# Mutating a minibinder against an AraC/XylS-type protein

The target was the HTH araC/xylS-type domain-containing protein from Marinobacter sp. C1S70.

Target sequence: MPLKGSPAPKSEANLEFLVARTRCHRKPGNLEADETAMQVRELIMSQPGRPCNTENIARRLDISPRTLRQHLASAGTSFRELRNEIRESFATLYLKDTNVPLESISEKLGFSDQAGFTKAYRSWTGTTPGDVRRQARSKK

Starting binder: MSERRRRLRRRAERSYRWARRRKRELEAAIRRLRERRRESGGGDDPIDPALVRAKARLFFIKRYIRRLERRLAQ

This is the structural model for those sequences.
């Protein structure tokens, strides 16, 4: 990933590196779209439970919200899909690798309650958080 | 057309090298975080958010590498 050239704190060096290369054509190619989608994932992952929107992400990438939407659409995705992808990944890791209660996982990922988390998780994965946790624990 | 294709391939190669380096860094970070947890004796202690975040990042960087490999194979 190319760099924009601005120095950044150590923990954010990877993010700034990713951001530096998003300035491009009005219509991105497939490679550029994949790069943008990866950059958006990194931004969401830096604060996985915090609300963020297309405008915040676009500002961090130094592009317009419209250009960001075009890049993500060219990559076959959307901001909502990327955010849900990240939430699913974090949820699965919490379920398999930790003893964090489902209610706490729900809160950490920005859901208003555990029922909403369970419905979303089932929609994303085809299974429930409880089943995933039970499966992971039985493999011990 | 041919020059544009070569330019895009070189860009993909640079991205690929960067992504592979990042993957190695994440794997090393995960090993260090697991060593620290084992040395403290607390396998049941509170979650380490750093470990969860590193594993999530590793998952996505691996996917990105696979996409770049497909492009470079064309």
């Amino acid at each position: 990933m190319p760099l924009k050239g601005s120095p950044a704190p150590k923990s954010e060096a990877n993010l700034e590196f990713l951001v530096a290369r998003t300035r491009c054509h009005r219509k991105p190619g497939n490679l550029e779209a994949d790069e943008t989608a990866m950059q958006v994932r990194e931004l969401i992952m830096s604060q996985p439970g915090r609300p963020c929107n297309t405008e915040n992400i676009a500002r961090r990438l130094d592009i317009s919200p419209r250009t960001l939407r075009q890049h993500l659409a060219s990559a076959g995705t959307s901001f909502r899909e990327l955010r849900n992808e990240i939430r699913e990944s974090f949820a699965t890791l919490y379920l398999k690798d930790t003893n964090v209660p489902l209610e706490s996982i729900s809160e950490k990922l920005g859901f208003s309650d555990q029922a909403g988390f369970t419905k979303a998780y089932r929609s994303w994965t085809g299974t429930t958080p409880g089943d995933v946790r039970r499966q992971a624990r039985s493999k011990k | 057309m041919s020059e544009r294709r070569r330019r895009l391939r070189r860009r993909a190669e640079r991205s690929y090298r960067w992504a592979r380096r990042r993957k190695r860094e994440l794997e090393a970070a995960i090993r260090r975080l697991r060593e620290r947890r084992r040395e403290s004796g607390g396998g049941d202690d509170p979650i380490d958010p750093a470990l969860v975040r590193a594993k999530a990042r590793l998952f996505f960087i691996k996917r990105y590498i696979r996409r770049l490999e497909r492009r470079l194979a064309q």

All structures and binding changes here came from a computational model judging predicted interfaces, and none was measured.

## Along the binder's second helix

The first variant put glutamate in place of the binder's Arg57 and scored far below the starting design, which remained the incumbent. From the middle of helix 2, Arg57 had formed a salt bridge with target Glu42 and rested against Met45. The variant could not be placed reliably on the target, plausibly because it set one negative charge against another.

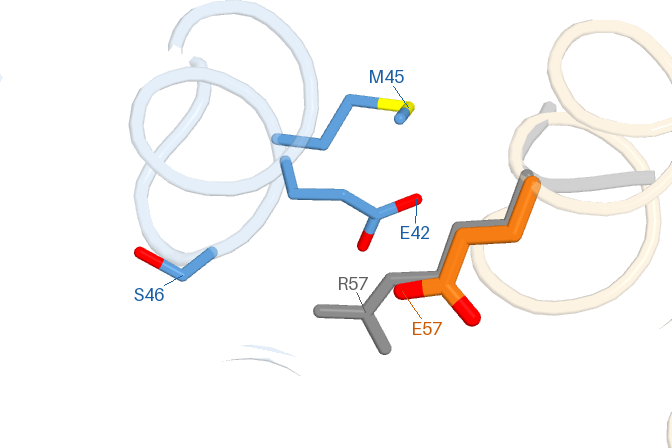
Glutamate (orange) in place of Arg57 (gray), overlaid on the earlier pose, with target Glu42, Met45 and Ser46 (blue). The close-ups each come from a single predicted structure, whose polar contacts are dashed; only those that persist from model to model count as bonds in the text.

Tyrosine in place of Arg71, near the end of helix 2, was predicted to strengthen binding and was carried forward. The arginine had paired with target Asp34, hydrogen-bonded to the Asn30 backbone and lain against Asn30 and Leu31. The tyrosine only grazed Leu31. The binder also shifted, but these contacts did not explain the gain.

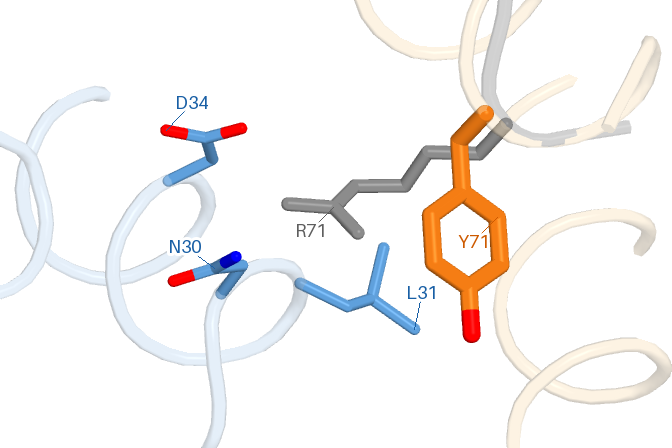
Tyrosine in place of Arg71, with target Asn30, Leu31 and Asp34.

A helix 2 variant with arginine in place of Lys55, tryptophan in place of Phe59 and lysine in place of Arg63 underperformed the incumbent in silico. Positions 55 and 63 kept their salt bridges to target Asp97 and Glu85, respectively. Phe59 had brushed target Ser89, whereas tryptophan found no lasting partner. Its bulk may have caused the accompanying shift in pose, though the mutations were not separated.

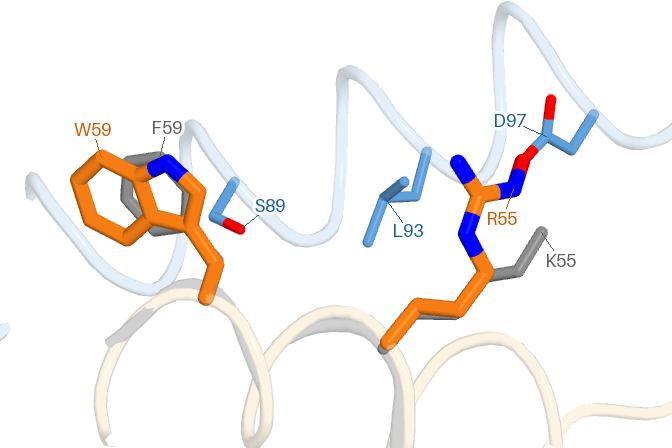
Arginine in place of Lys55 and tryptophan in place of Phe59, with target Ser89, Leu93 and Asp97.

Isoleucine in place of Arg57, together with valine in place of Ile61, was computed to be strongly unfavorable. No dependable pose emerged. Isoleucine could offer nothing polar to target Glu42, and valine shortened a side chain that had only just reached target Met38. Either change could have contributed.

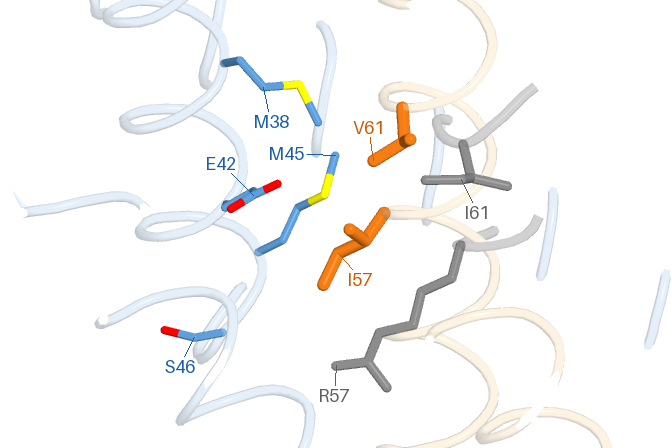
Isoleucine in place of Arg57 and valine in place of Ile61, with target Met38, Glu42 and Met45.

## Basic side chains on both helices

With lysine in place of Arg11 on helix 1, the binder scored below the incumbent. Although close to the like charge of target Arg21, Arg11 had bridged to target Glu32 and Glu35, hydrogen-bonded to His25 and leaned on Leu31. Lysine held none of these contacts. Charge alone was apparently insufficient here, perhaps because arginine's broad guanidinium group can engage several partners at once.

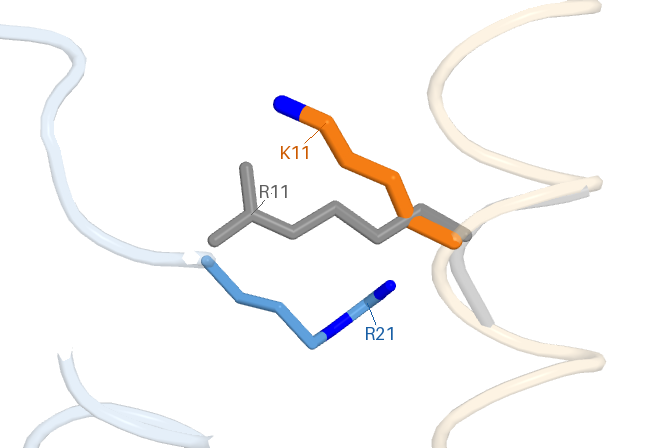
Lysine in place of Arg11, with target Arg21 and the old binder overlaid on the new pose.

Combining tyrosine in place of Lys55 with glutamine in place of Arg57 was predicted to destabilize the complex severely. The old side chains had paired with target Asp97 and Glu42 while lying against Leu93 and Met45. Both replacements were neutral, and the model found no convincing arrangement. Losing the two salt bridges together was a possible cause, but neither mutation could be blamed individually.

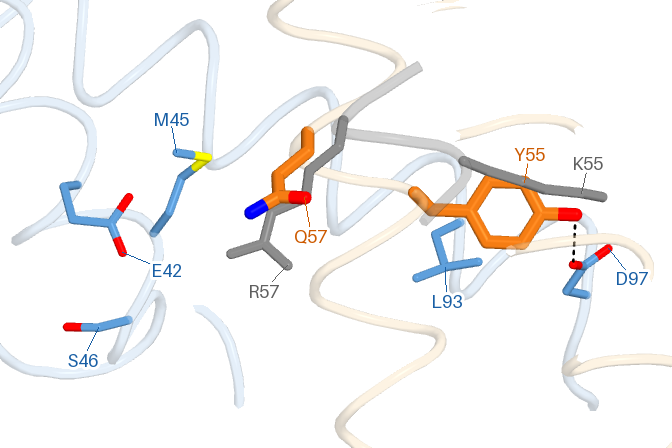
Tyrosine in place of Lys55 and glutamine in place of Arg57, with target Glu42, Met45, Leu93 and Asp97.

Tyrosine in place of Arg37 on helix 1, with glycine in place of Arg70 on helix 2, outperformed the incumbent in silico, and both mutations joined Tyr71. Neither position touched the target consistently, before or after. The pose shifted, and binder Arg11 lost both its closeness to the positive target Arg21 and its salt bridge to Glu32. That mixed exchange left the gain unexplained.

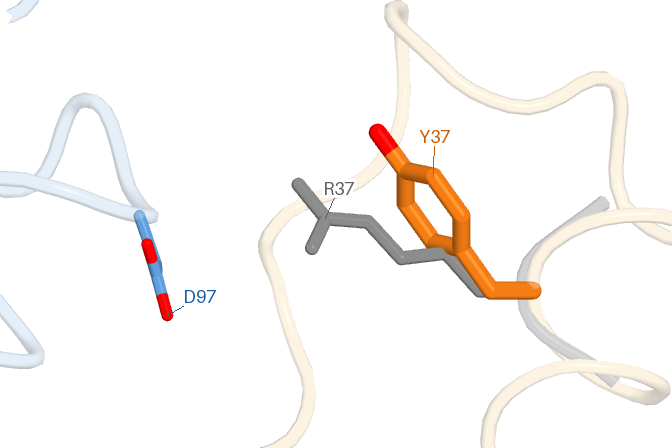
Tyrosine in place of Arg37, with target Asp97.

## The hydrophobic face and its borders

Alanine in place of Tyr64 on helix 2 scored far below the new incumbent. Alanine still met target Met38, as the ring had, but the binder moved. Its Trp18 and Arg22 reached target Met38 and Glu42, while its Ile47 and Val52 let go of target Thr98 and Phe90. The large ring may therefore have acted as a spacer that set how the whole helix lay.

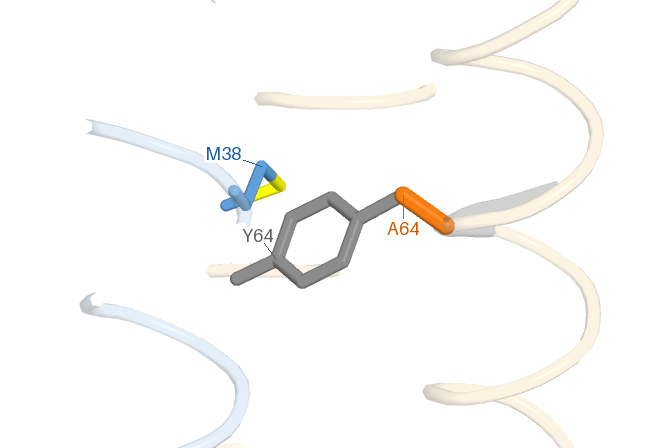
Alanine in place of Tyr64, with target Met38 and the old binder overlaid on the new pose.

Leucine in place of Arg53, aspartate in place of Phe60 and leucine in place of Arg63 were together predicted to weaken binding greatly, and the pose was unresolved. Phe60 had sat among target Arg41, Met45, Glu85, Ile86 and Ser89, where burying a small acid would probably be costly. The variant also removed the arginines that had met target Phe90 and Glu85, so the cause could have been shared.

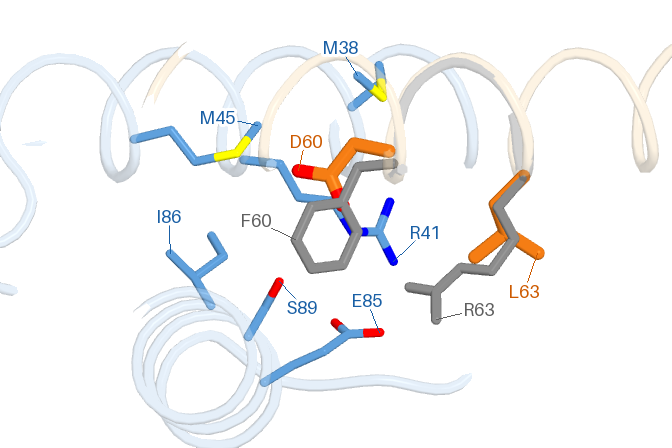
Aspartate in place of Phe60 and leucine in place of Arg63, on the earlier pose, with target Arg41, Met45, Glu85 and Ile86.

A variant carrying lysine in place of Arg11 and serine in place of Val52 underperformed by a wide margin in silico. Lysine again had no stable partner. Val52, early in helix 2, had nestled against target Phe90, Leu93 and Tyr94, but serine kept only Tyr94 in a shifted pose. A small polar group likely suited this greasy patch poorly, adding to the lysine's cost.

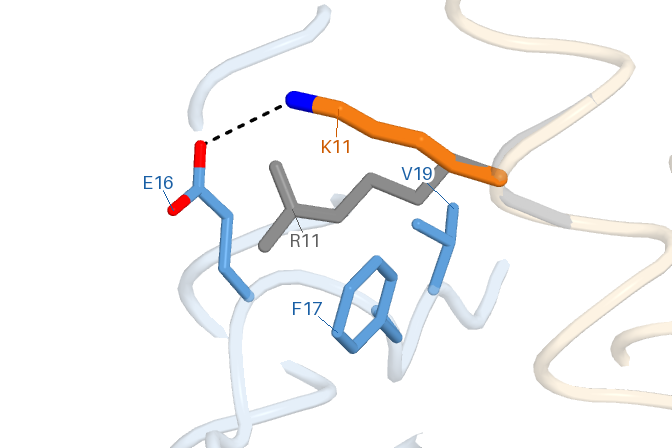
Lysine in place of Arg11, with target Glu16, Phe17 and Val19 and the old binder overlaid on the new pose.

Tyrosine in place of Val52 plus tryptophan in place of Arg53 was computed to be unfavorable. Both rings found partners: tyrosine met target Ser11, Phe90 and Leu93, and tryptophan spread beyond Phe90 to Met45, Pro48, Ile86 and Leu109. The binder shifted and gained contacts elsewhere too, but its Lys55 left target Leu93 and Asp97, and its Ala56 left Phe90. The extra bulk seemed to displace interactions worth more than those it added.

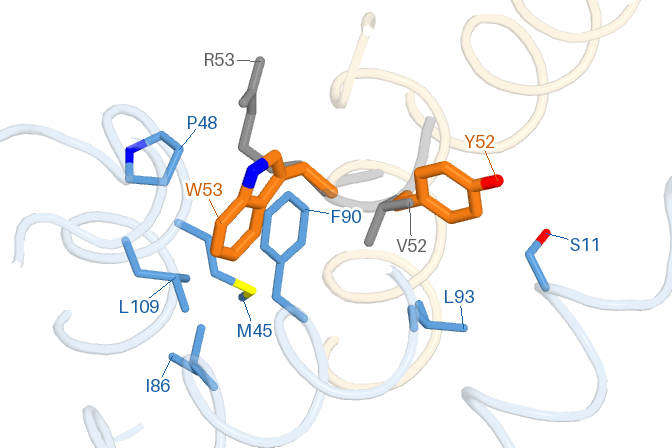
Tyrosine in place of Val52 and tryptophan in place of Arg53, on the new pose, with target Ser11, Met45, Phe90 and Leu93.

With glutamate in place of Ile47, glutamate in place of Lys55 and isoleucine in place of Phe60, the design scored far below the incumbent. Its position on the target was uncertain, leaving only the old contacts as clues. Ile47, in the binder's loop, had rested on target Thr98. The charge reversal at 55 would be expected to repel target Asp97, and isoleucine may have filled the ring's site poorly.

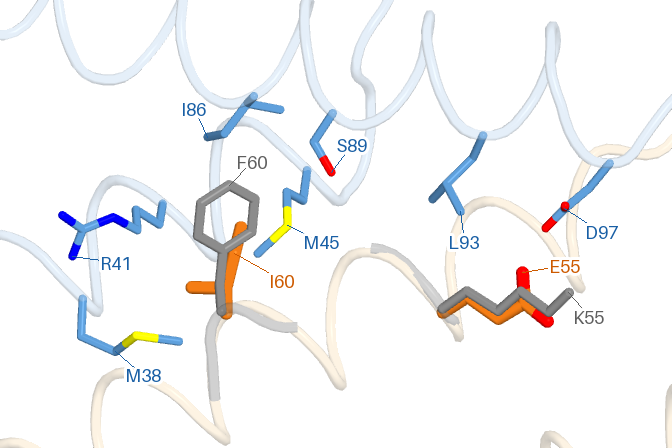
Isoleucine in place of Phe60 and glutamate in place of Lys55, on the earlier pose, with target Met45, Ile86, Leu93 and Asp97.

Threonine in place of Val52, tyrosine in place of Arg57 and lysine in place of Ile61 were predicted to destabilize the complex sharply. No trustworthy pose resulted. The combination would have brought a hydroxyl to target Phe90 and Leu93, removed the salt bridge to Glu42 and set a charge near Met38. Any of these might have mattered.

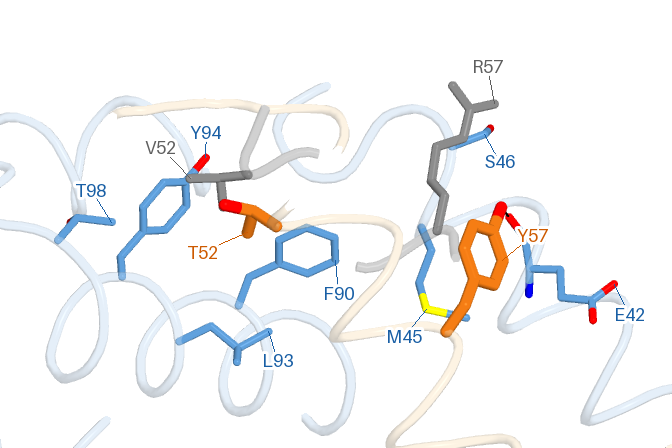
Threonine in place of Val52 and tyrosine in place of Arg57, with target Glu42, Met45, Phe90, Leu93 and Tyr94.

On its own, lysine in place of Ala56 was computed to be highly unfavorable. The alanine's methyl group had sat directly against target Phe90, and with lysine the model could not settle on a pose. A long, charged side chain probably had neither room nor a countercharge in this hydrophobic spot.

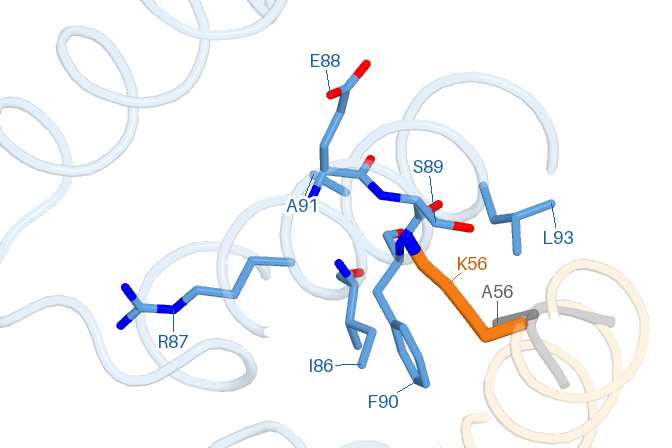
Lysine in place of Ala56, on the earlier pose, with target Ile86, Ser89, Phe90 and Leu93.

Asparagine in place of Phe60 with methionine in place of Arg63 was predicted to weaken binding substantially. Asparagine stayed against target Arg41 and Met45 and hydrogen-bonded to Glu42, but no longer reached Glu85, Ile86 or Ser89. Methionine gave up the Glu85 salt bridge and met target Val19 and Thr22. The shifted binder gained other contacts near the target's N-terminus, which apparently could not offset those losses.

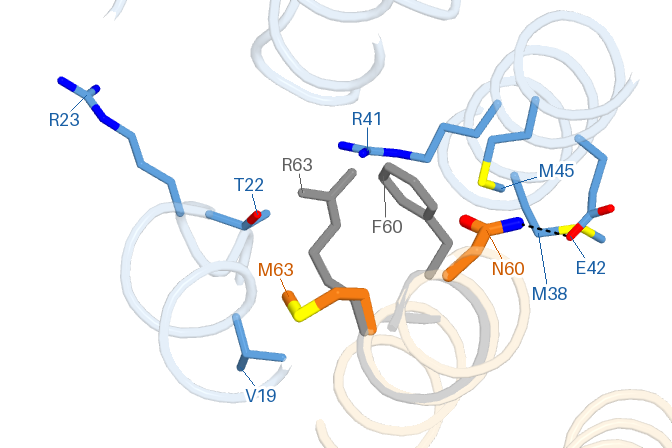
Asparagine in place of Phe60 and methionine in place of Arg63, on the new pose, with target Val19, Thr22, Arg41, Glu42 and Met45.

Glycine in place of Ala12, alanine in place of Phe60 and phenylalanine in place of Tyr71 together scored below the incumbent. In a shifted pose, glycine only skimmed target Leu31, where Ala12 had made firm contact. Ala60 reached just target Met38 and Met45, and the ring at 71 moved from target Gly29 to Leu31. Thinner packing was a reasonable explanation, although no mutation was isolated.

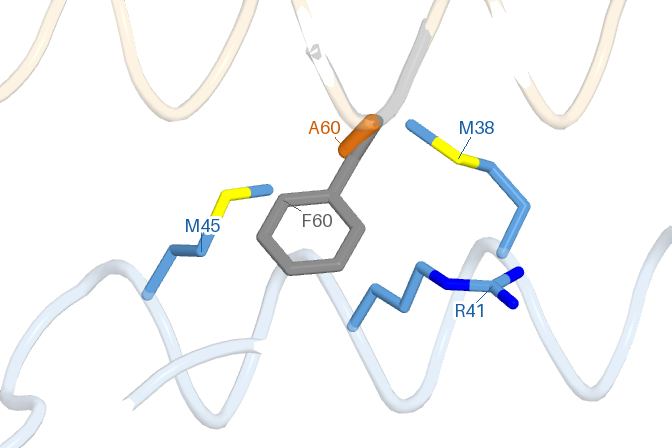
Alanine in place of Phe60, on the new pose, with target Met38, Arg41 and Met45.

Isoleucine in place of Leu8, valine in place of Ala56 and tyrosine in place of Phe60 together scored above the incumbent, and all three were kept. On helix 1, Ile8 pressed against target Leu31, which leucine had scarcely reached. Val56 retained target Phe90 and added Met45, Ser89 and Leu93. Tyr60 preserved the old ring's contacts and hydrogen-bonded to target Ser89. As the pose adjusted, binder Phe59 met target Leu15 and Val19, and binder Arg53 met target Ser46. These modest changes in shape seemed to fill space better, but the credit belonged to the set.

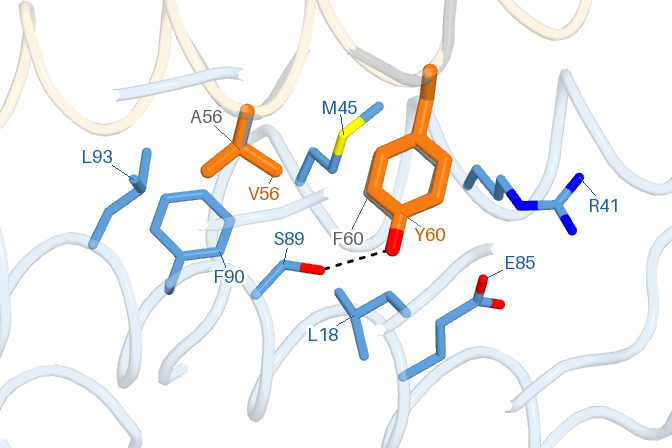
Tyrosine in place of Phe60 and valine in place of Ala56, on the new pose, with target Met45, Ser89, Phe90 and Leu93.

## The flanks of the central patch

Tyrosine in place of Arg9 with glutamine in place of Arg53 scored about level with the incumbent and was not adopted. Position 9, on helix 1, had no persistent target contact in either form. Gln53 kept target Phe90 and exchanged the Ser46 contact for a hydrogen bond to the Met45 backbone, while binder Val56 lost target Leu93. A positive charge at 53 appeared dispensable.

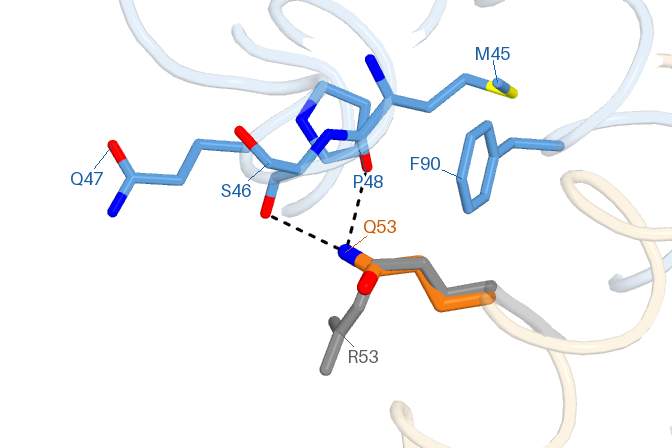
Glutamine in place of Arg53, with target Met45, Ser46 and Phe90.

Glutamine in place of Arg53, glutamine in place of Arg57 and leucine in place of Phe59 left predicted binding essentially unchanged, so the incumbent stayed. Gln53 behaved as before, Gln57 kept target Met45 without the Glu42 salt bridge, and Leu59 held target Val19 while trading Leu15 for Leu18. Binder Arg67 gained a hydrogen bond to the target's Lys27 backbone, while binder Val56 and Lys62 lost target Leu93 and Glu12. The salt bridge at 57 was thus not essential here, perhaps because the remodelled center gave more support than earlier variants had.

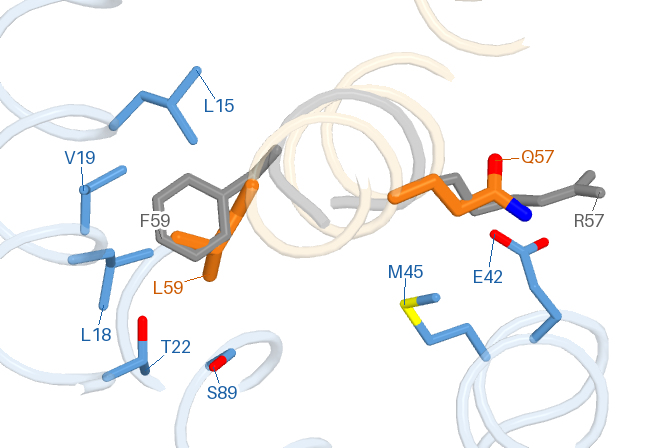
Leucine in place of Phe59 and glutamine in place of Arg57, with target Leu15, Leu18, Val19, Glu42 and Met45.

## The whole interface

The best design carried Ile8, Tyr37, Val56, Tyr60, Gly70 and Tyr71. It far outperformed the starting binder in silico, and its interface was predicted with confidence.

Final binder: MSERRRRIRRRAERSYRWARRRKRELEAAIRRLRERYRESGGGDDPIDPALVRAKVRLFYIKRYIRRLEGYLAQ

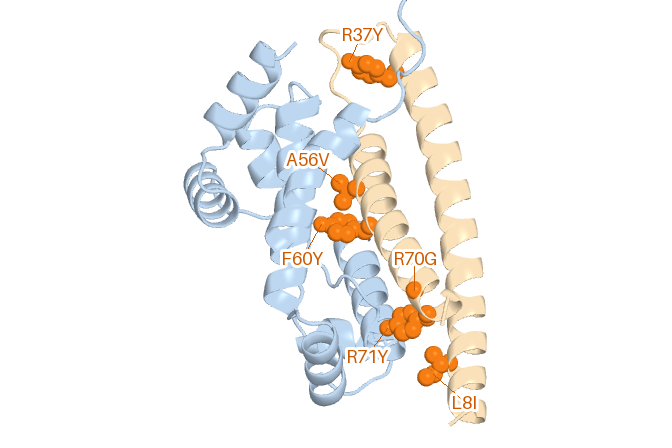
The final complex, with the target pale blue, the binder pale orange and side chains that differ from the start as orange spheres.

The predictions favored a closely fitted hydrophobic center on helix 2. That meant compact nonpolar side chains at binder positions 52 and 56 against target Phe90 and Leu93, an aromatic ring at 60 among target Met45, Ile86 and Ser89, and a large side chain such as tyrosine at 64 over target Met38. Target Leu31 formed another anchor, surrounded by the binder's Ile8, Arg11, Ala12 and Tyr71. In the final model, Tyr71 also hydrogen-bonded to target Asp34 and the backbone from Gly29 to Leu31.

Around that center, the predictions favored basic residues facing the target's acids: arginine rather than lysine at 11 for Glu35, Lys55 for Asp97 and Arg57 for Glu42. Glutamine was tolerated at 53, and at 57 only in one combination on the final design.

The mutations to avoid on this evidence were lysine at 56, glutamate at 57 and alanine at 64. Combinations that removed the ring at 60, removed the positive charge at 55, made 52 polar or crowded 52 and 53 with aromatics also scored lower, even when some of them created new contacts.